User: What surface does this nanobody cover on its target, a cold-shock DNA-binding domain protein from Paenibacillus?

Target: MEAETSSKRLTGTVRKFNDPKGYGFVDVDGTGERLFFHINESIEPGLGWLSYGERISFEIGEDAKGRNHAVKIKLIGGRK

Starting nanobody: QVQLQESGGGLVQPGGSLRLSCAASGSLSDDNLVGWYRQVPGKERELVATIYDEDITIFADSARGRFTISRGNAKNTVYLQMNNLKPEDTAVYYCWSAEGPFSSTDTWGQGTQVTVSS

Predicted structure:
């Protein structure tokens, strides 16, 4: 049996990234909400860091403490 | 170990303003989240506002547009400016700090009461 649960994918802009610690902050398009994220939530191969202003797509997940954060992160448009 | 002390709570009429201050016993790291939670008796603590570094702020929906958060020059003080206060803002307000958004090491102040009543 296959039940596909569609999670809403959102887009946003990275506002800050702490490279040594691997976490950052993204502004969600359309809502004005700002979310935490950890780069380990990336599903893009080899993506280990992001920079201010980079565009990403993601879903909203819930951490172990019930707080929302960005998960399943991909770059929009790639990187050279 | 950093300790946090709140001040500035009190009784205010609806539509009024209060400024809460939080003093840390030492300098807070640039990597710390610092901010404010609040708690109404019988409910869980809820995020009000947090600031990371000098310029990344996050607000709960109930606070956005009415509250602002800032750090003092020496990076050991955090302020919550609360404007257009409503009775629903009545709670104990806690200063809070964590070593990043995914850290398990939270530090809490003892709380300051804010009461909004006519």
């Amino acid at each position: 049996m296959e039940a596909e649960t569609s999670s809403k994918r959102l887009t946003g802009t990275v506002r800050k990234f702490n490279d040594p610690k691997g976490y950052g902050f993204v502004d969600v398009d359309g809502t004005g909400e700002r979310l935490f994220f950890h780069i380990n939530e990336s599903i893009e191969p080899g993506l280990g860091w992001l920079s201010y202003g980079e565009r990403i797509s993601f879903e909203i997940g819930e951490d172990a403490k019930g707080r929302n954060h960005a998960v399943k992160i991909k770059l929009i448009g790639g990187r050279k | 170990q950093v300790q946090l002390q709140e001040s500035g709570g009190g009784l205010v009429q609806p539509g009024g303003s209060l400024r809460l201050s939080c003093a840390a016993s030492g300098s807070l790291s640039d990597d710390n989240l610092v901010g404010w939670y609040r708690q109404v008796p019988g409910k869980e603590r809820e995020l009000v506002a947090t600031i990371y570094d000098e310029d990344i702020t996050i607000f709960a929906d109930s606070a956005r547009g009415r509250f602002t958060i800032s750090r003092g020059n020496a990076k050991n003080t955090v302020y919550l400016q609360m404007n257009n206060l409503k009775p629903e803002d009545t709670a104990v307000y806690y200063c809070w700090s964590a070593e990043g958004p995914f850290s398990s090491t939270d530090t809490w102040g003892q709380g300051t009461q804010v009461t909004v009543s006519s």

Expert: It covers a face made mostly of strands, where the target's aromatic Tyr23, Phe25 and Phe36 lie among basic residues such as Lys16, Arg34 and Arg67. Numbering runs sequentially along each chain, without an antibody scheme. All structures and outcomes here are computed, so experiments might show different effects.

User: The first round makes D53E in CDR2, with F102Y and T105D in CDR3. Asp53 forms a salt bridge with target Lys16, Phe102 rests against target Tyr23, Phe36, Phe37 and His38, and Thr105 has no steady partner. What happens?

Expert: The modelled interface improves, and this design becomes the parent for further changes. Glu53 keeps the bridge, and Asp105 stays unengaged. Tyr102 adds hydrogen bonds to target His69 and the backbone of Phe37 and His38, though binder Tyr52 loses its bond to target Asn18. The new hydroxyl may anchor the ring, but no change is tested alone.

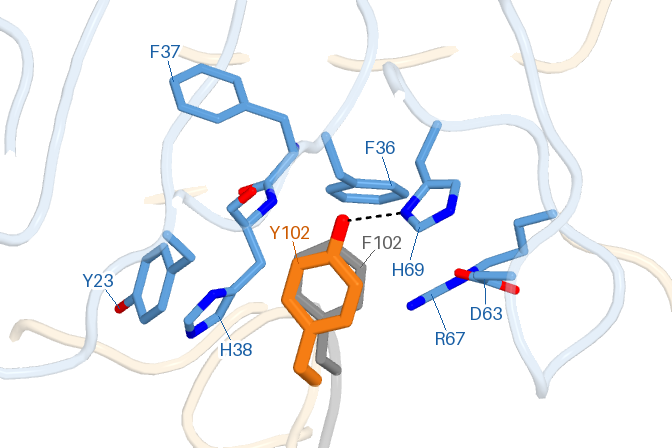
F102Y near target Phe37, His38 and His69, with the old side chain gray, the new one orange and target residues blue. Dashes in these pictures mark polar contacts in a single prediction; a bond that most other predictions lack is treated as absent in the text.

User: What about Y52H in CDR2 and G100N in CDR3? Tyr52 lies against target Lys16, Tyr23 and Phe25 and hydrogen-bonds to Tyr23, which Gly100 only grazes.

Expert: The pair is predicted to impair binding, so the parent stays. His52 keeps the hydrogen bond but trades its packing for target Phe36, while Asn100 leans on Tyr23. Binder Thr50, Ile56 and Thr57 each lose contact with a partner, suggesting that CDR2 sits less well.

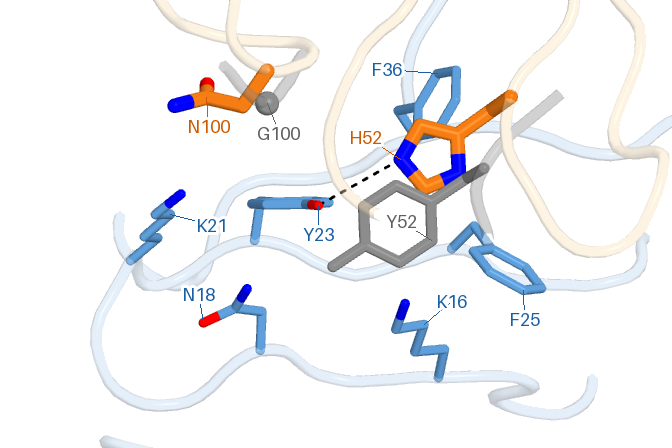
Y52H and G100N with target Lys16, Tyr23, Phe25 and Phe36.

User: And D31Y in CDR1 with Y102S? Asp31 hydrogen-bonds to target Asn18 and, through backbone, Tyr23. Tyr102 holds its site around target Phe36 and His38.

Expert: This is predicted to be severely damaging, with no reliable binding arrangement. Serine probably leaves the ring's space empty, though the bulk of Tyr31 could also interfere.

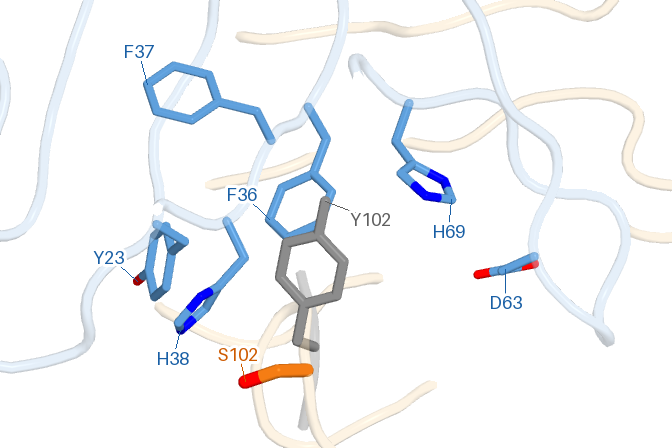
Y102S with target Phe36, Phe37 and His38.

User: How do E99I and Y102K fare? In CDR3, Glu99 brushes target Lys21, while Tyr102 bonds to target His69.

Expert: They are predicted to destabilize the complex greatly, leaving its geometry uncertain. A flexible, charged lysine seems a poor substitute for a flat ring among aromatic neighbours.

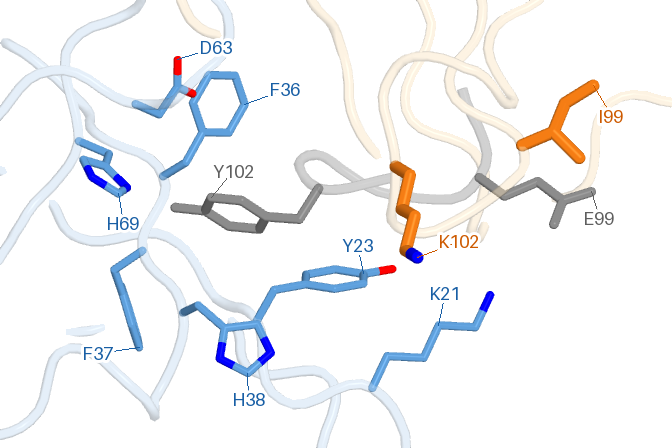
Y102K and E99I overlaid on the parent's pose, near target Lys21, Phe36 and His38.

User: What of T50N, Y52L and I58V in CDR2? Thr50 touches target Phe36, Tyr52 covers Tyr23 and Phe25, and Ile58 meets Phe25, Arg34 and Phe36.

Expert: The modelled interface deteriorates sharply, and the nanobody cannot be placed with confidence. Smaller or more polar side chains may cover the target's rings too thinly.

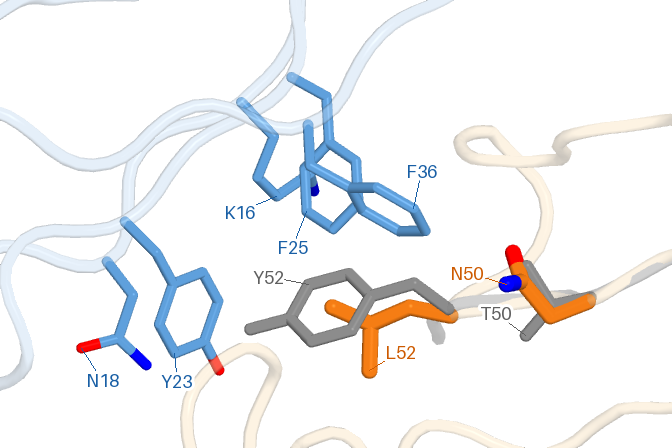
Y52L and T50N overlaid on the parent's pose, near target Tyr23, Phe25 and Phe36.

User: Suppose CDR3 takes P101S and Y102S. Both old residues contact target Tyr23 and Phe36, and Pro101 makes a backbone hydrogen bond with target Arg67.

Expert: That is predicted to impair binding heavily, and no dependable pose emerges. Paired serines likely sacrifice both loop rigidity and nonpolar surface.

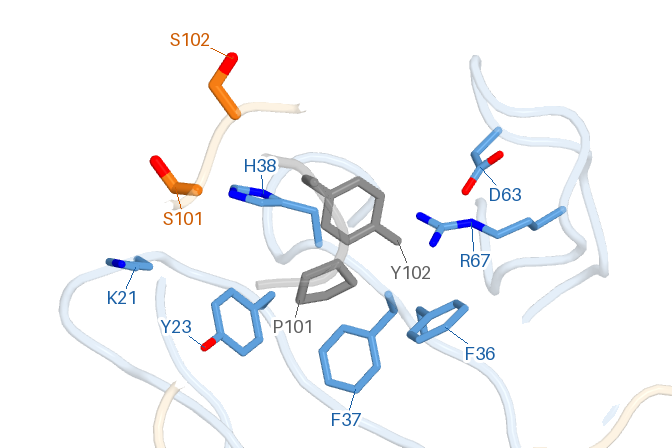
P101S and Y102S overlaid on the parent's pose, near target Tyr23, Phe36 and Arg67.

User: And E54G with Y102F? Glu54 in CDR2 has no lasting contact, while Tyr102 bonds to target Phe37, His38 and His69.

Expert: The combination is predicted to be strongly damaging. Phe102 keeps the ring contacts but none of those hydrogen bonds, and binder Ser103 loses its backbone bond to target Lys65. This points to the hydroxyl, although Gly54, still without a partner, may loosen CDR2.

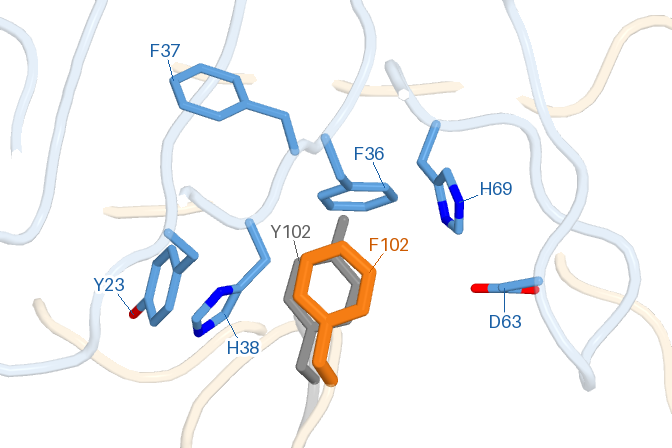
Y102F with target Phe37, His38 and His69.

User: What follows from D31N, L33F and Y102N? Asp31 bonds to target Asn18, Leu33 in CDR1 touches target Phe25 and Phe36, and Tyr102 lies against Phe36 too.

Expert: The modelled interface deteriorates badly, with no trustworthy placement. Asparagine at 102 can hydrogen-bond but probably lacks tyrosine's reach, and Phe33 might crowd the target's rings.

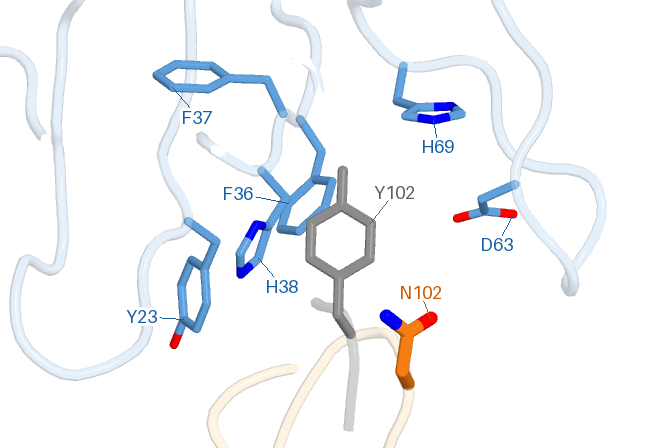
Y102N with target Phe36, His38 and His69.

User: How about D55G and Y102H? Asp55 in CDR2 skims target Lys16 and Arg34, and Tyr102 reaches target His69.

Expert: A large loss of binding is predicted, and the pose is unresolved. Histidine's shorter ring may not span the tyrosine site, while glycine removes a negative charge near basic residues.

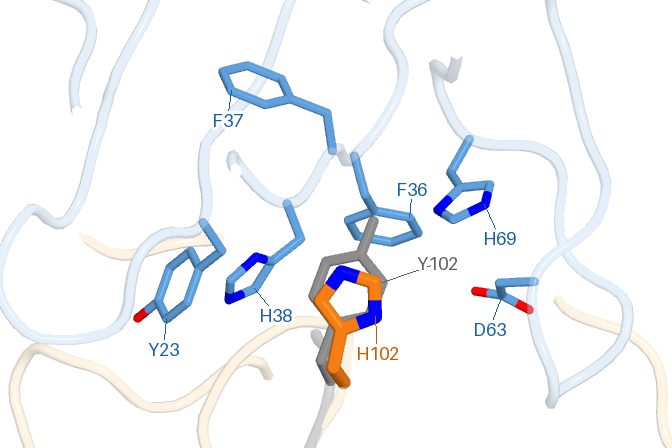
Y102H overlaid on the parent's pose, near target Phe37, His38 and His69.

User: What do D31Q and L33V do in CDR1? Asp31 bonds to target Asn18 and Tyr23, and Leu33 meets target Phe25 and Phe36.

Expert: They are predicted to destabilize the complex severely. With no credible pose, contacts cannot explain why. Lost charge or valine's branching near the backbone could disturb the loop.

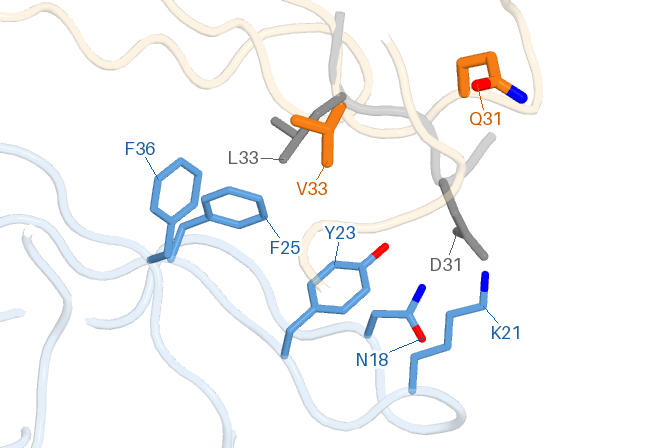
D31Q and L33V overlaid on the parent's pose, near target Asn18, Phe25 and Phe36.

User: And Y52S with T57V? Tyr52 covers target Tyr23 and Phe25, while Thr57 in CDR2 has a backbone hydrogen bond with target Arg34.

Expert: These are predicted to be very damaging, and docking becomes uncertain. Valine could in principle keep a backbone bond, so the missing ring at 52 is the likelier cause.

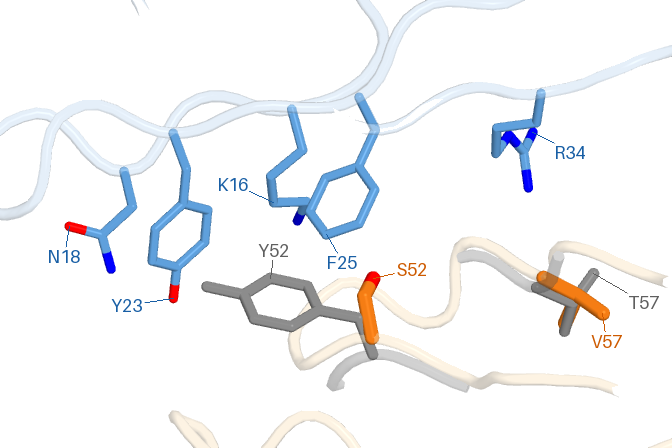
Y52S and T57V overlaid on the parent's pose, near target Tyr23, Phe25 and Arg34.

User: Consider T50P, D55N and W96F. Thr50 touches target Phe36, Asp55 skims target Lys16 and Arg34, and Trp96 in CDR3 grazes target Arg67. What is the effect?

Expert: The modelled interface deteriorates greatly, without a convincing arrangement. These modest contacts explain little, but proline may distort the start of CDR2.

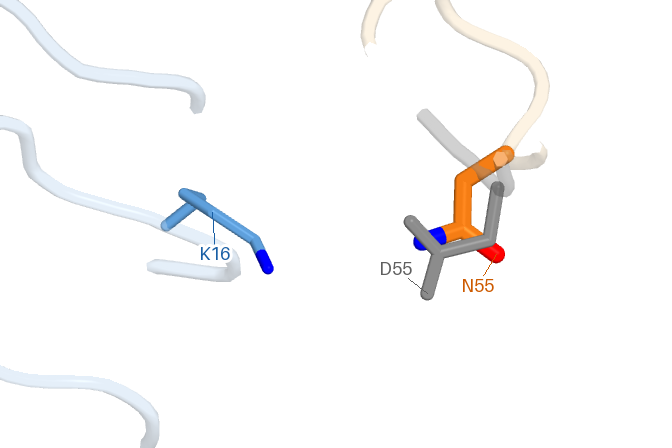
D55N overlaid on the parent's pose, beside target Lys16.

User: What about E53D and Y102D? Glu53 pairs with target Lys16, and Tyr102 sits among target Tyr23, Phe36 and Phe37.

Expert: They are predicted to impair binding drastically, leaving no settled pose. Asp53 already bridges to Lys16 in the starting design, so suspicion falls on the small, charged Asp102 in an aromatic site.

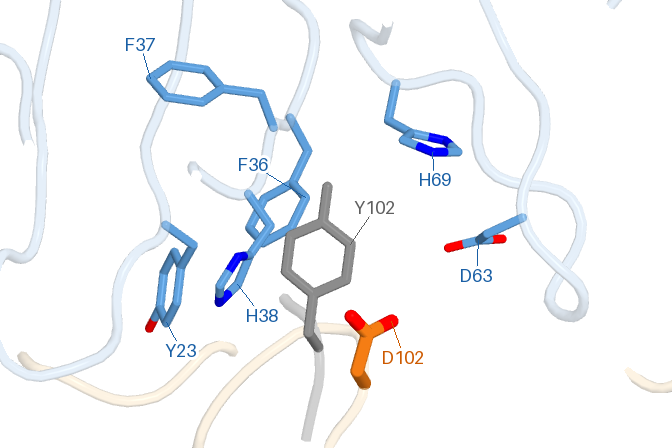
Y102D with target Tyr23, Phe36 and Phe37.

User: How does Y52W do with S103G? Tyr52 contacts target Lys16, Tyr23 and Phe25, and Ser103 in CDR3 has a backbone bond with target Lys65.

Expert: Major destabilization of the complex is predicted, with its orientation in doubt. Tryptophan may be too large here, or glycine may make CDR3 too flexible.

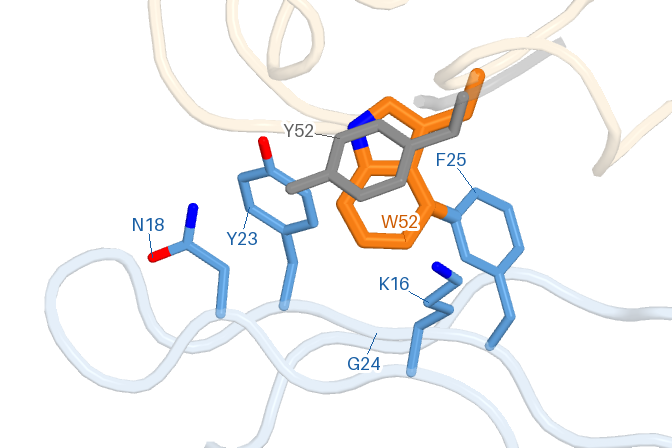
Y52W with target Lys16, Tyr23 and Phe25.

User: And Y52R with G100S? Tyr52 lies against target Lys16 and the neighbouring rings, while Gly100 grazes target Tyr23.

Expert: This pair is predicted to be highly damaging, and no firm pose results. Arginine would bring positive charge near Lys16, a plausible source of repulsion.

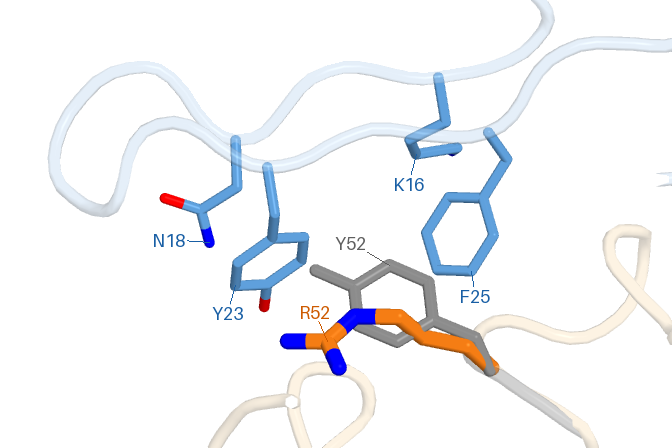
Y52R overlaid on the parent's pose, near target Lys16, Tyr23 and Phe25.

User: What happens with E99K and G100D? Glu99 brushes target Lys21, and Gly100 makes only slight contact with target Tyr23.

Expert: They are predicted to stabilize the complex, and both enter the parent. Asp100 forms a salt bridge with Lys21 and both touches and hydrogen-bonds to Tyr23, whereas Lys99 has no steady partner. Moving the negative charge along the loop seems to aim it better, outweighing the loss of binder Asp31's bond to target Asn18 and Tyr102's packing against target His69.

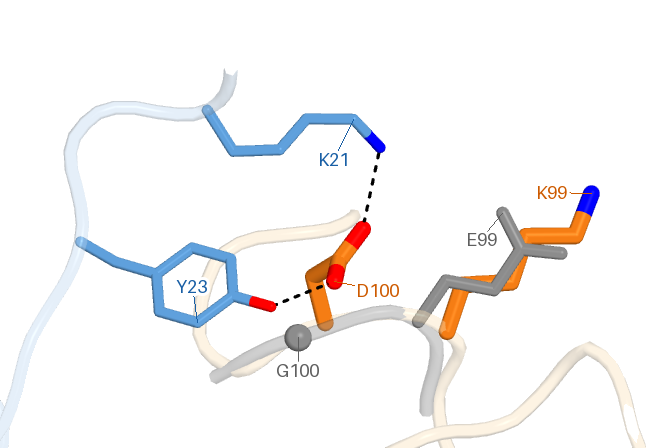
G100D and E99K with target Lys21 and Tyr23.

User: How about L33A with Y52H? In this parent, Leu33 touches target Phe36, and Tyr52 contacts target Lys16, Tyr23 and Phe25.

Expert: The pair is predicted to be advantageous, giving a new parent. Ala33 makes no steady contact, while His52 rests on Phe25 and Phe36, and framework Leu47 also reaches Phe36. Binder Glu53 gains hydrogen bonds to target Asn18 and Tyr23. In exchange, Glu53 and Asp55 lose salt bridges to Lys16, and Asp100 loses its bond to Tyr23.

Since Y52H is also part of an unfavorable pair in round two, its value appears to depend on context. Alanine may make room for this repacking, and position 100 differs too.

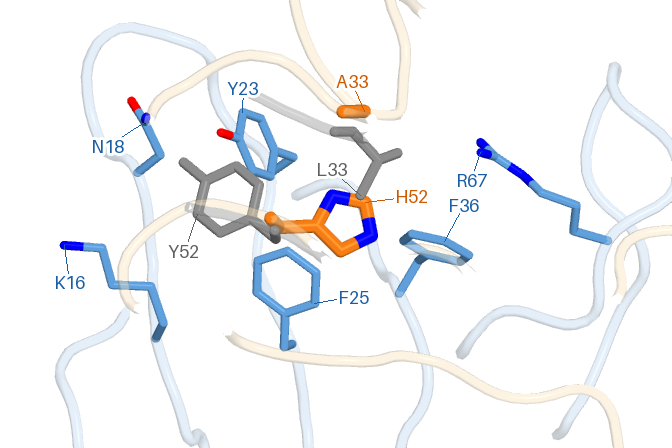
Y52H and L33A with target Asn18, Tyr23, Phe25 and Phe36.

User: And I56L with Y102F? Ile56 in CDR2 lies against target Arg15, Lys16, Phe25 and Arg34, and Tyr102 still hydrogen-bonds to target His69.

Expert: The modelled interface deteriorates steeply, with no reliable pose, so the parent stands. The hydroxyl is again missing, though leucine's different branching may also fit poorly.

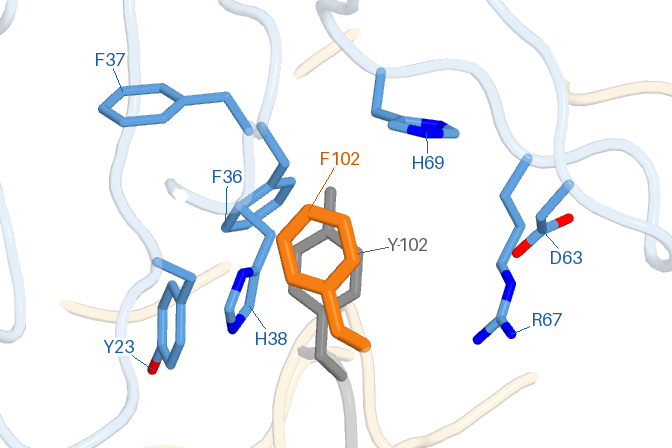
Y102F with target Phe36, His38 and His69.

User: Which design is best overall?

Expert: The parent from round seventeen, carrying L33A, Y52H, D53E, E99K, G100D, F102Y and T105D. It is predicted to bind far better than the start, and its interface is modelled with confidence.

Final nanobody: QVQLQESGGGLVQPGGSLRLSCAASGSLSDDNAVGWYRQVPGKERELVATIHEEDITIFADSARGRFTISRGNAKNTVYLQMNNLKPEDTAVYYCWSAKDPYSSDDTWGQGTQVTVSS

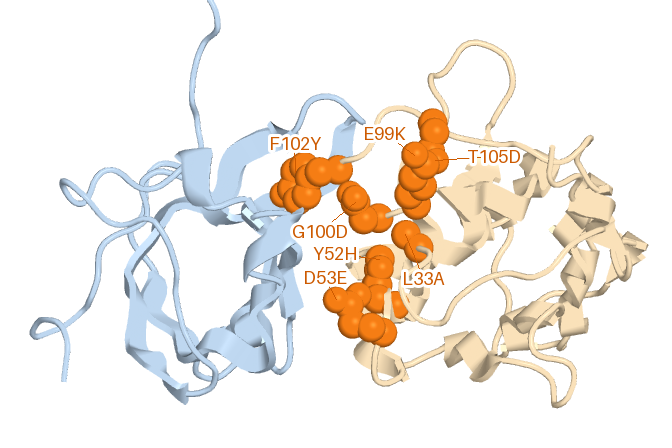
The whole final complex, target pale blue and binder pale orange, with side chains that differ from the start as orange spheres.

User: What does this target want from a binder?

Expert: The predictions favor close coverage of target Tyr23, Phe25 and Phe36. Binder Pro101 and Tyr102 provide it from CDR3, with the tyrosine also bonding to target His69. CDR2 supplies branched, nonpolar Ile56 and Ile58 and a moderately sized ring at 52, either tyrosine or, alongside Ala33 and Asp100, histidine.

At the rim, they favor acidic side chains. Binder Glu54 pairs with target Arg15 and Lys16, Asp100 with Lys21, and Asp106 with Lys65, while Glu53 bonds to Asn18 and Tyr23. Backbone bonds tie binder Thr57 to target Arg34, Pro101 to Arg67 and Ser103 to Lys65.

They argue against replacing Tyr102, even with phenylalanine, and against leucine, serine, tryptophan or arginine at 52. Glycine in place of the CDR2 acids and proline at 50 also look risky. Every round combines changes, so these preferences remain inferences.